# A nanobody against a flavodoxin domain, swap by swap

A methionine sits on a helix of this flavodoxin domain-containing protein from the Terrabacteria group, in a site that also takes in a phenylalanine, an isoleucine and loops bearing both acidic and basic side chains.

Target sequence: MRVLVAAATKHGSTMEIAERIAARLGRAGHATVALEAGKVMSLDEFDAVVLGSAVYGGRWLEDARQLVGTSTSKLRARPVWLFSSGPVVTGRPVPASDLVDVDAMLEQSGARGHRVFGGRIQLELLGFIERSMMRALRVESGDYRDWDEVEAWADEIAEALSRVDAAGAKSVAA

Starting nanobody: QVQLQESGGGLVQAGGSLRLSCAASGSNTSDNLMGWYRQAPGKQREFVAISYDRLKLYAGSVKGRFTISRDNAKNTVYLQMNSLEPEDTAVYYCNVDTPEAQYWGQGTQVTVSA

Co-folded model of the target and the binder:
């Protein structure tokens, strides 16, 4: 399948997650393109979409929200997976139920799933609200990305896409 | 300058409930992160709950039992504590962070008896 892996990011951390997902899907035999969400001009050439965003103040970034909002019907016409890159609480990423935008993003896109990953946190780059949250949670600067978890999730997506390929081939042949 | 005044603490049996209130004065705090922290004897002060806009985060040990809420018109944050357990015994502090400083209340004692 031809798969878009898009991410919205302020400081590159979430785009690196998208690039790792794209690389892993590529090793599984899919044709992948990794793009910043704001640089996606069309979904027509893609059979499936993986879309993620860094989370600031409990919300996805505008470029990712706009991609979903302007592409609702095209996203719902194909397999979609969502991910968020957010803060870590007590060694675990913030649950999806605690993110403000997630239910709306899932409904608008028709996504098959959503996963939250830890991000790379550089306190000096955060706005005041984000620094206040990190202080409350006693989070220090660091790289909290679990690359094994990211790749395991990409493998789940790759398997699901192989099953869609098999179903689609049967439909086309008929 | 922000001044914080907690109320609602006290002694309660395990399984009981309390509602803490924290009134902020001196300036409007509706655009700030406000929260509740607690400190048991001999322990470090720990995060309990924070609220910013629609975002609410809880410590894992209180999730499902405690609820943070705000009344921005009254410049007040609340903590509804249900299903209290002896390990919830602590001094509870209200906090607001502003770009200028962190502000803390003087704390209110919550004691949960077995």

The structures and verdicts here all came from computation, and no affinity was measured. Numbering runs sequentially along each chain, rather than by an antibody scheme.

In the starting model, the nanobody's L33, I50 and L55 gathered around that methionine, target M133. CDR3 lay against target F128, S132 and R135, while framework K63 formed a salt bridge with target D98. Each mutant was made from the best design to that point, the working design, and compared with it.

## 1. L33→F + Q102→E

Predicted affinity for L33→F + Q102→E was severely compromised. In CDR1, L33 had rested on target S132 and M133, and in CDR3, Q102 had leaned on target R135. The mutant could not be placed reliably, so neither swap could be blamed, although a rigid ring may have crowded the helix. The starting design was kept.

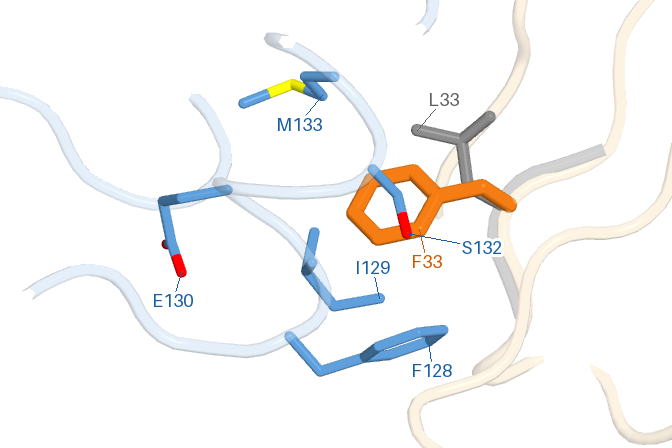
L33→F laid onto the earlier pose near target I129, S132 and M133, with the old side chain gray, the new one orange and target residues blue. In every panel, a dashed line is a polar contact in that particular model; the text counts only contacts that most of the models share.

## 2. L57→I + D97→V

The L57→I + D97→V mutant may well bind more tightly than the working design, by prediction. D97 in CDR3 had hydrogen-bonded to target S132 and paired with R135. Valine gave up both bonds but kept touching target F128 and S132 and added I129, a largely greasy patch that plausibly suits it better than a carboxylate. In CDR2, residue 57 moved from target D98 to the nonpolar L99 and M133.

Both swaps were carried forward. In this working design, the nanobody's D53 and R54 formed salt bridges with target R59 and D101, respectively.

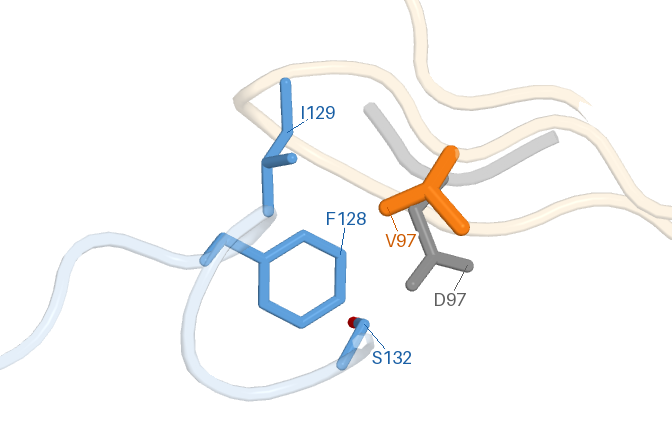
D97→V beside target F128, I129 and S132, with the old binder laid onto the new pose.

## 3. Y52→D + L55→W

The Y52→D + L55→W swaps sharply reduced predicted affinity and were dropped. In CDR2, Y52 had spanned target G57, I129 and M133, while L55 lay on target G58, L99 and V100. No trustworthy pose emerged. A charge against nonpolar surface or an oversized indole against the loops could each have been responsible.

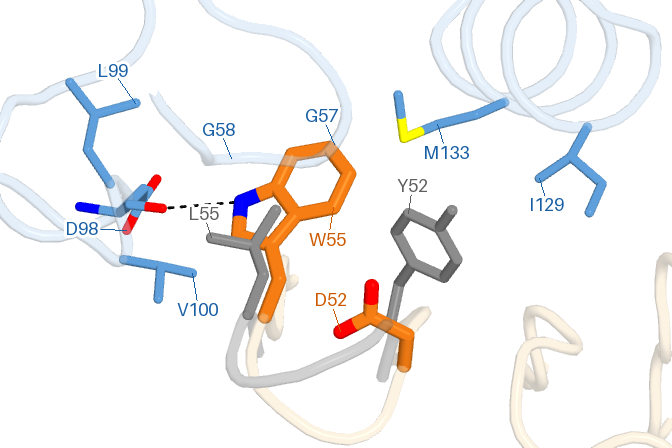
L55→W and Y52→D with target G57, G58, L99, V100, I129 and M133.

## 4. Y52→N + R54→Q + V97→F

Relative to the working design, Y52→N + R54→Q + V97→F was predicted to bind far worse. It removed the tyrosine ring and the charge that paired with target D101, and put a bulky ring where valine had met target F128, I129 and S132. With no dependable model of the complex, these effects could not be separated. None was kept.

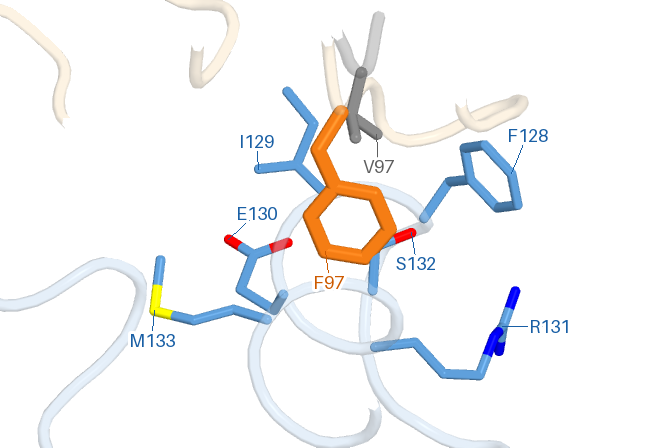
V97→F laid onto the earlier pose, near target F128, I129, S132 and M133.

## 5. Y52→V + R54→N

For Y52→V + R54→N, predicted affinity was compromised, and the pair was set aside. Valine reached only target M133, losing the tyrosine's contacts with G57 and I129. Asparagine found no steady partner in place of target D101, and the neighboring bridge from D53 to target R59 also went. The shorter side chains apparently could not span the site.

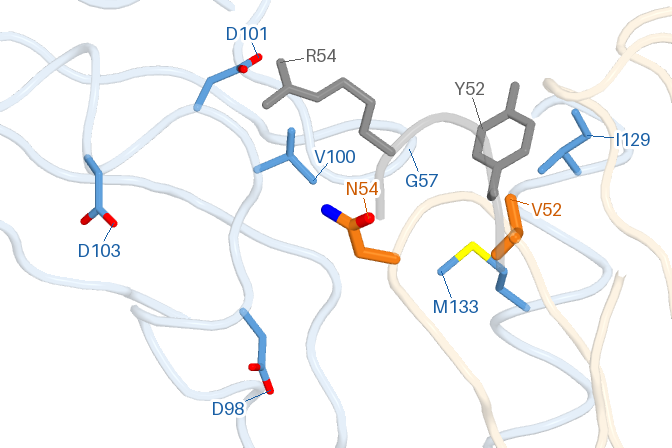
Y52→V and R54→N with target G57, D101, I129 and M133.

## 6. Y52→F + L55→K

The Y52→F + L55→K mutant was expected to bind less tightly than the working design, which stood. Phenylalanine held target I129 and M133 but not G57. Lysine abandoned the leucine's packing on target G58, L99 and V100 and merely grazed D98, probably a poor trade. The pose shifted, so the loss could not be pinned on the missing tyrosine hydroxyl.

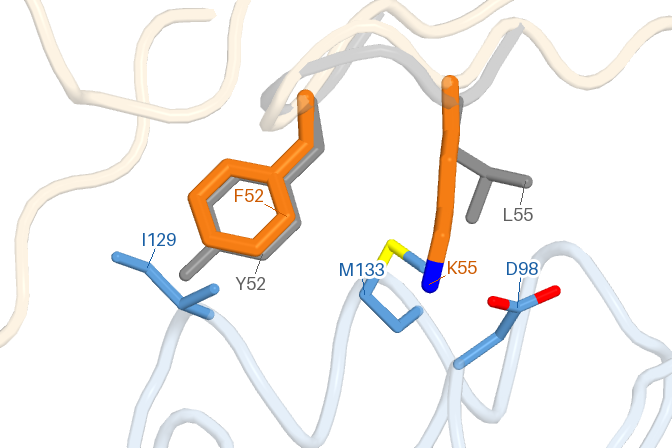
L55→K and Y52→F near target D98, I129 and M133, with the old binder laid onto the new pose.

## 7. I50→M + P99→R + Q102→E

The I50→M + P99→R + Q102→E swaps boosted predicted affinity. I50 in CDR2 had only brushed target A136, whereas the longer, flexible methionine settled against target M133. Residue 102, which had lain on target F128, now formed a salt bridge with R135, the charge D97 had once engaged. R99 only skimmed target F128 and I129, where proline had packed on I129.

The methionine and glutamate offered the readiest explanation, though neither was tested alone. All three swaps entered the working design.

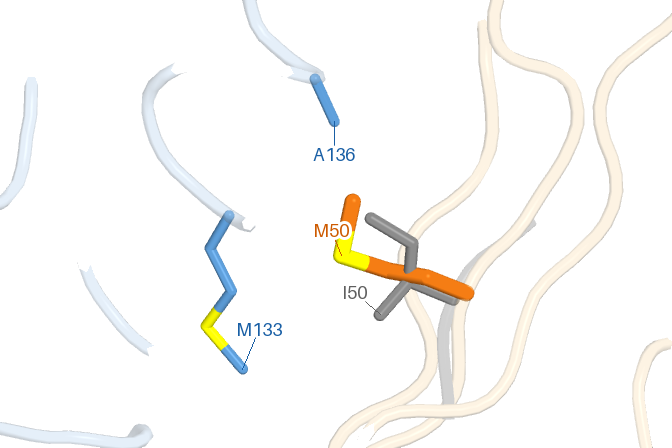
I50→M beside target M133 and A136.

## 8. L55→A + K56→T + E100→K

Against the new working design, L55→A + K56→T + E100→K was predicted to bind far worse and was discarded. Alanine lost the leucine's hold on target L99 and V100, and R54 drifted from target D101 toward the like-charged R59. The nanobody's residues 56 and 100 had little contact before or after, which suggested that losing the leucine mattered most.

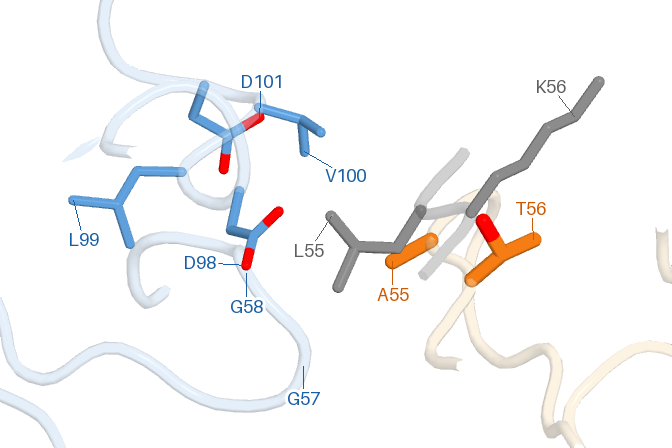
L55→A and K56→T with target G57, D98, L99, V100 and D101.

## 9. L55→S + I57→L + A101→V

Predicted affinity for L55→S + I57→L + A101→V fell steeply, and the mutant was passed over. Serine hydrogen-bonded to the backbone of target G57 but left L99 and V100. Residue 57 of the nanobody moved from target V94 and L99 to M133, while its residue 101 stayed marginal. R54 again strayed toward target R59. One new hydrogen bond seemingly could not repay the lost nonpolar packing.

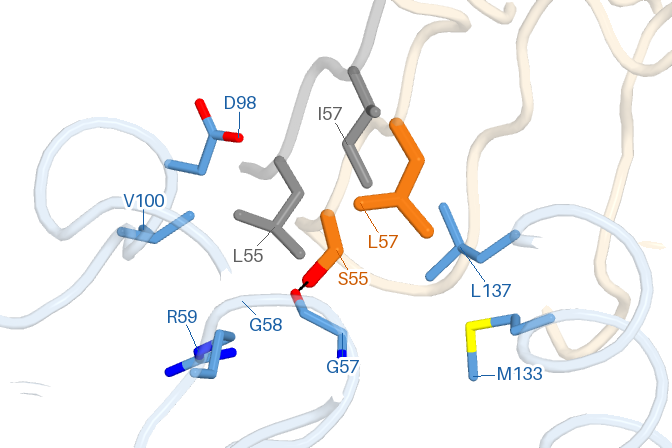
L55→S and I57→L with target G57, R59, V100 and M133.

## 10. Y58→N + V97→T

The Y58→N + V97→T mutant was expected to bind less tightly and was not kept. Threonine, shaped much like valine, retained target F128, I129 and S132 and added a hydrogen bond to S132. Residue 58 in CDR2 only grazed target V94 in either form. The contacts explained little, although L55 slipped off target V100 and burying a hydroxyl may have carried a cost.

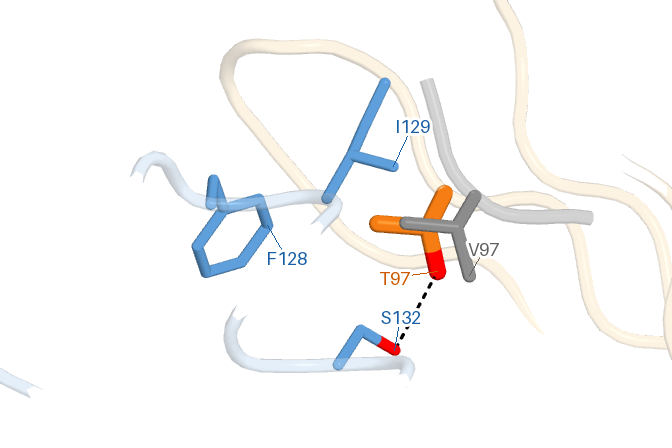
V97→T against target F128, I129 and S132.

## 11. R54→Y + R99→Y

The R54→Y + R99→Y swaps cut predicted affinity sharply and were dropped. Y54 lay against target R59 in place of the arginine's salt bridge to D101, and L55 lost target V100. Y99 gained packing on target I129, which apparently did not offset the weakened grip of CDR2.

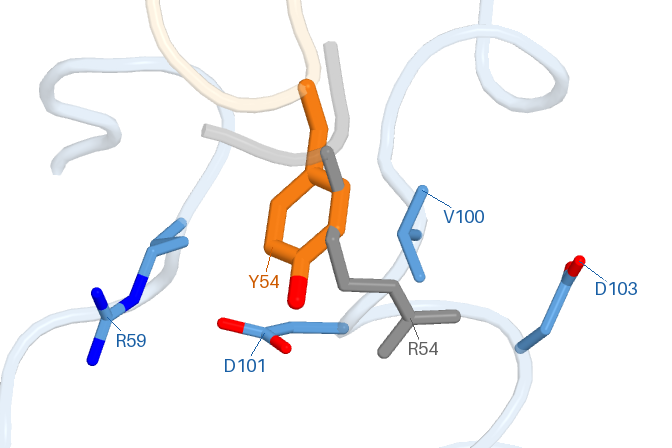
R54→Y with target R59, V100 and D101.

## 12. V97→Q + A101→M

Relative to the working design, V97→Q + A101→M was predicted to bind far worse, and neither swap stayed. Glutamine hydrogen-bonded to target S132 but gave up the packing on F128 and I129, while M101 found no lasting partner. The pose shifted, taking Y52 off target G57 and M133. A long polar side chain seemed ill suited to the valine's seat.

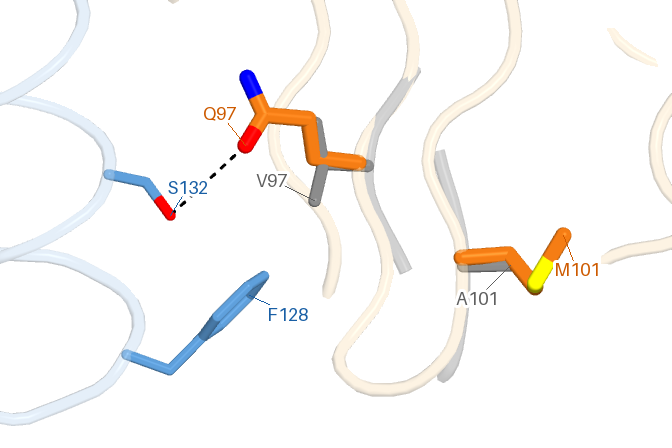
V97→Q and A101→M near target F128 and S132, with the old binder laid onto the new pose.

## 13. Y52→G + R99→Y + E102→T

For Y52→G + R99→Y + E102→T, predicted affinity was heavily compromised. Glycine left only a trace of contact with target M133, and threonine lost the bridge to target R135. Y99 found target F128, but the pose moved and D53 parted from target R59. Removing a ring and a charge together probably cost too much, and the working design stood.

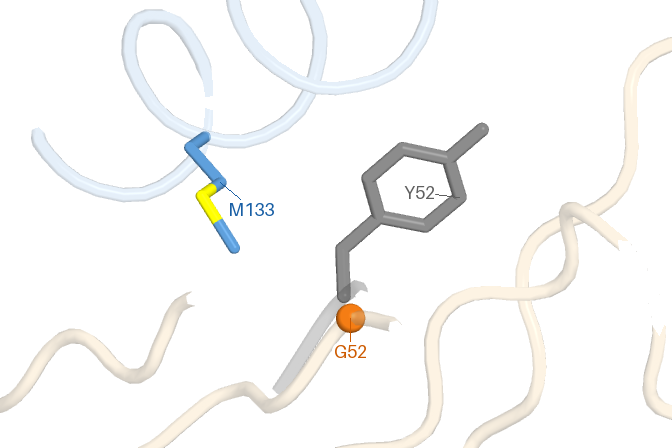
Y52→G near target M133, with the old binder laid onto the new pose.

## 14. L33→F + M50→I

The L33→F + M50→I mutant was expected to bind far less tightly and was set aside. Leucine had touched target I129, S132 and M133, but phenylalanine kept only M133, and the restored isoleucine hardly reached the helix. E102 also lost target R135. This was consistent with mutant 1, suggesting that a ring fits poorly at position 33.

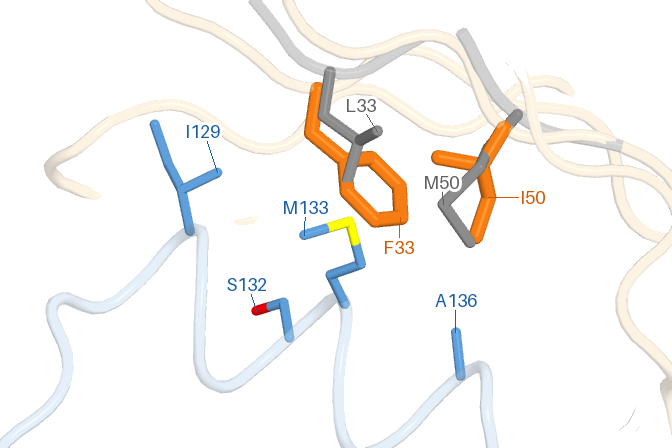
L33→F and M50→I with target I129, S132, M133 and A136.

## 15. I57→L + E102→Q

The I57→L + E102→Q swaps, both returns to starting residues, lowered predicted affinity and were not adopted. Leucine left target V94 and L99 and only brushed D98 and L137. Neutral glutamine traded the bridge to target R135 for packing on F128. Isoleucine's branching, glutamate's charge or both therefore seemed to matter.

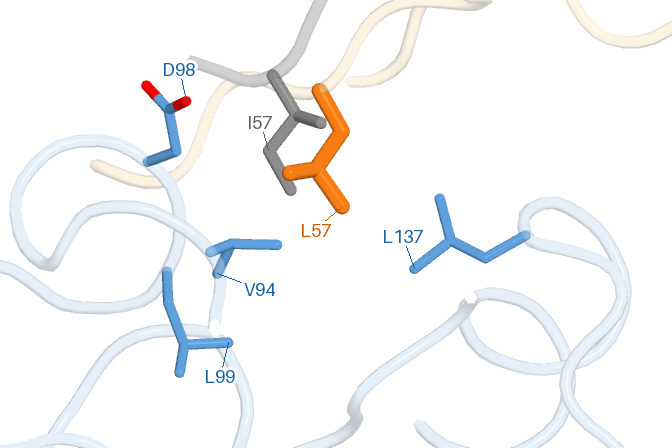
I57→L with target V94, D98, L99 and L137.

## 16. D53→Y + R54→Y

Compared with the working design, D53→Y + R54→Y was predicted to bind worse, so it was dropped. Y53 had no steady partner where aspartate had paired with target R59. Y54 still lay on target D101, but without a salt bridge, and L55 lost target V100. Rings appeared to be poor substitutes for matched charges here.

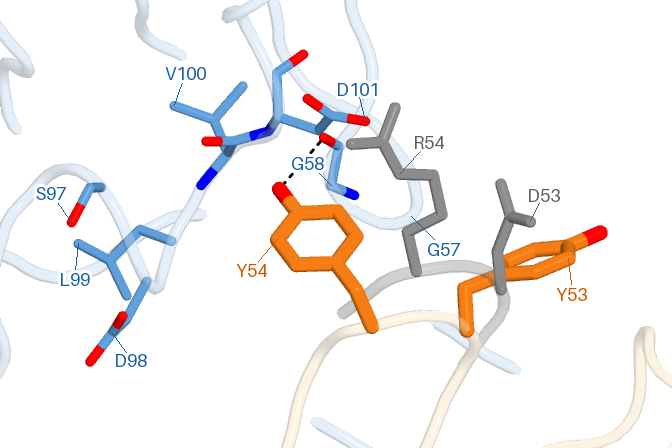
R54→Y and D53→Y with target G57, G58, V100 and D101.

## 17. D31→W + R54→L + I57→P

Predicted affinity for D31→W + R54→L + I57→P was compromised, and the working design stood. Residue 31 in CDR1 only skimmed target I129, before and after. In a shifted pose, L54 made a backbone hydrogen bond with target G57 and packed on G58, R59 and V100, while proline left target V94 and L99 for L137. These gains apparently did not cover the lost packing and the broken bridges to target D101 and D98.

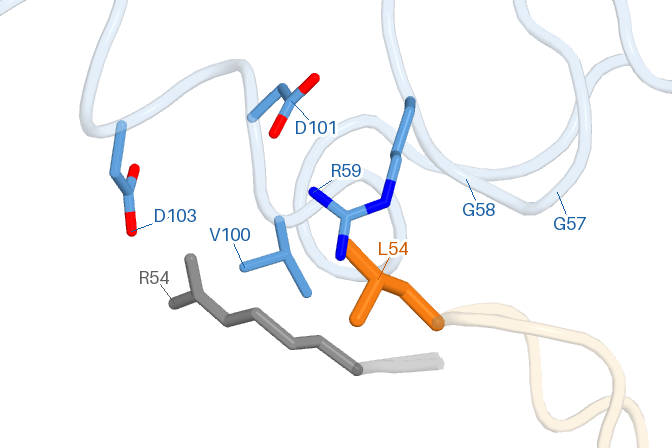
R54→L with target G57, G58, R59, V100 and D101.

## The final design

The best design overall was mutant 7, carrying I50→M + L57→I + D97→V + P99→R + Q102→E relative to the start. It was predicted to bind far better than the starting nanobody, with a moderately confident interface.

Final sequence: QVQLQESGGGLVQAGGSLRLSCAASGSNTSDNLMGWYRQAPGKQREFVAMSYDRLKIYAGSVKGRFTISRDNAKNTVYLQMNSLEPEDTAVYYCNVVTREAEYWGQGTQVTVSA

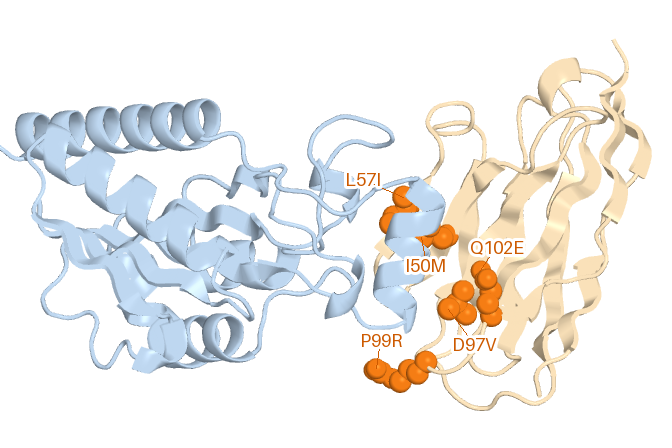
The whole final complex, with the target pale blue, the binder pale orange and side chains that differ from the start as orange spheres.

## What this target wants

Every mutant combined several swaps, so preferences at single positions remain inferences. On the target helix bearing F128, I129 and M133, the predictions favor close nonpolar packing from the nanobody's L33, M50 and a compact V97, with Y52 reaching across to target G57. On the target loop bearing V94, L99 and V100, they favor the mid-sized aliphatic side chains of L55 and I57.

Around this core they favor matched charges: D53 with target R59, R54 with target D101, and E102 with target R135. Framework K63 paired with target D98 and F47 rested on target A136 and L137, though neither was varied.

The predictions argue against rings at nanobody positions 33 and 97, shrinking Y52, making L55 tiny, charged or bulky, and neutralizing the paired charges. They also discourage trading nonpolar character for a hydrogen bond, since mutants that gained one at position 55 or 97 were still predicted to bind worse.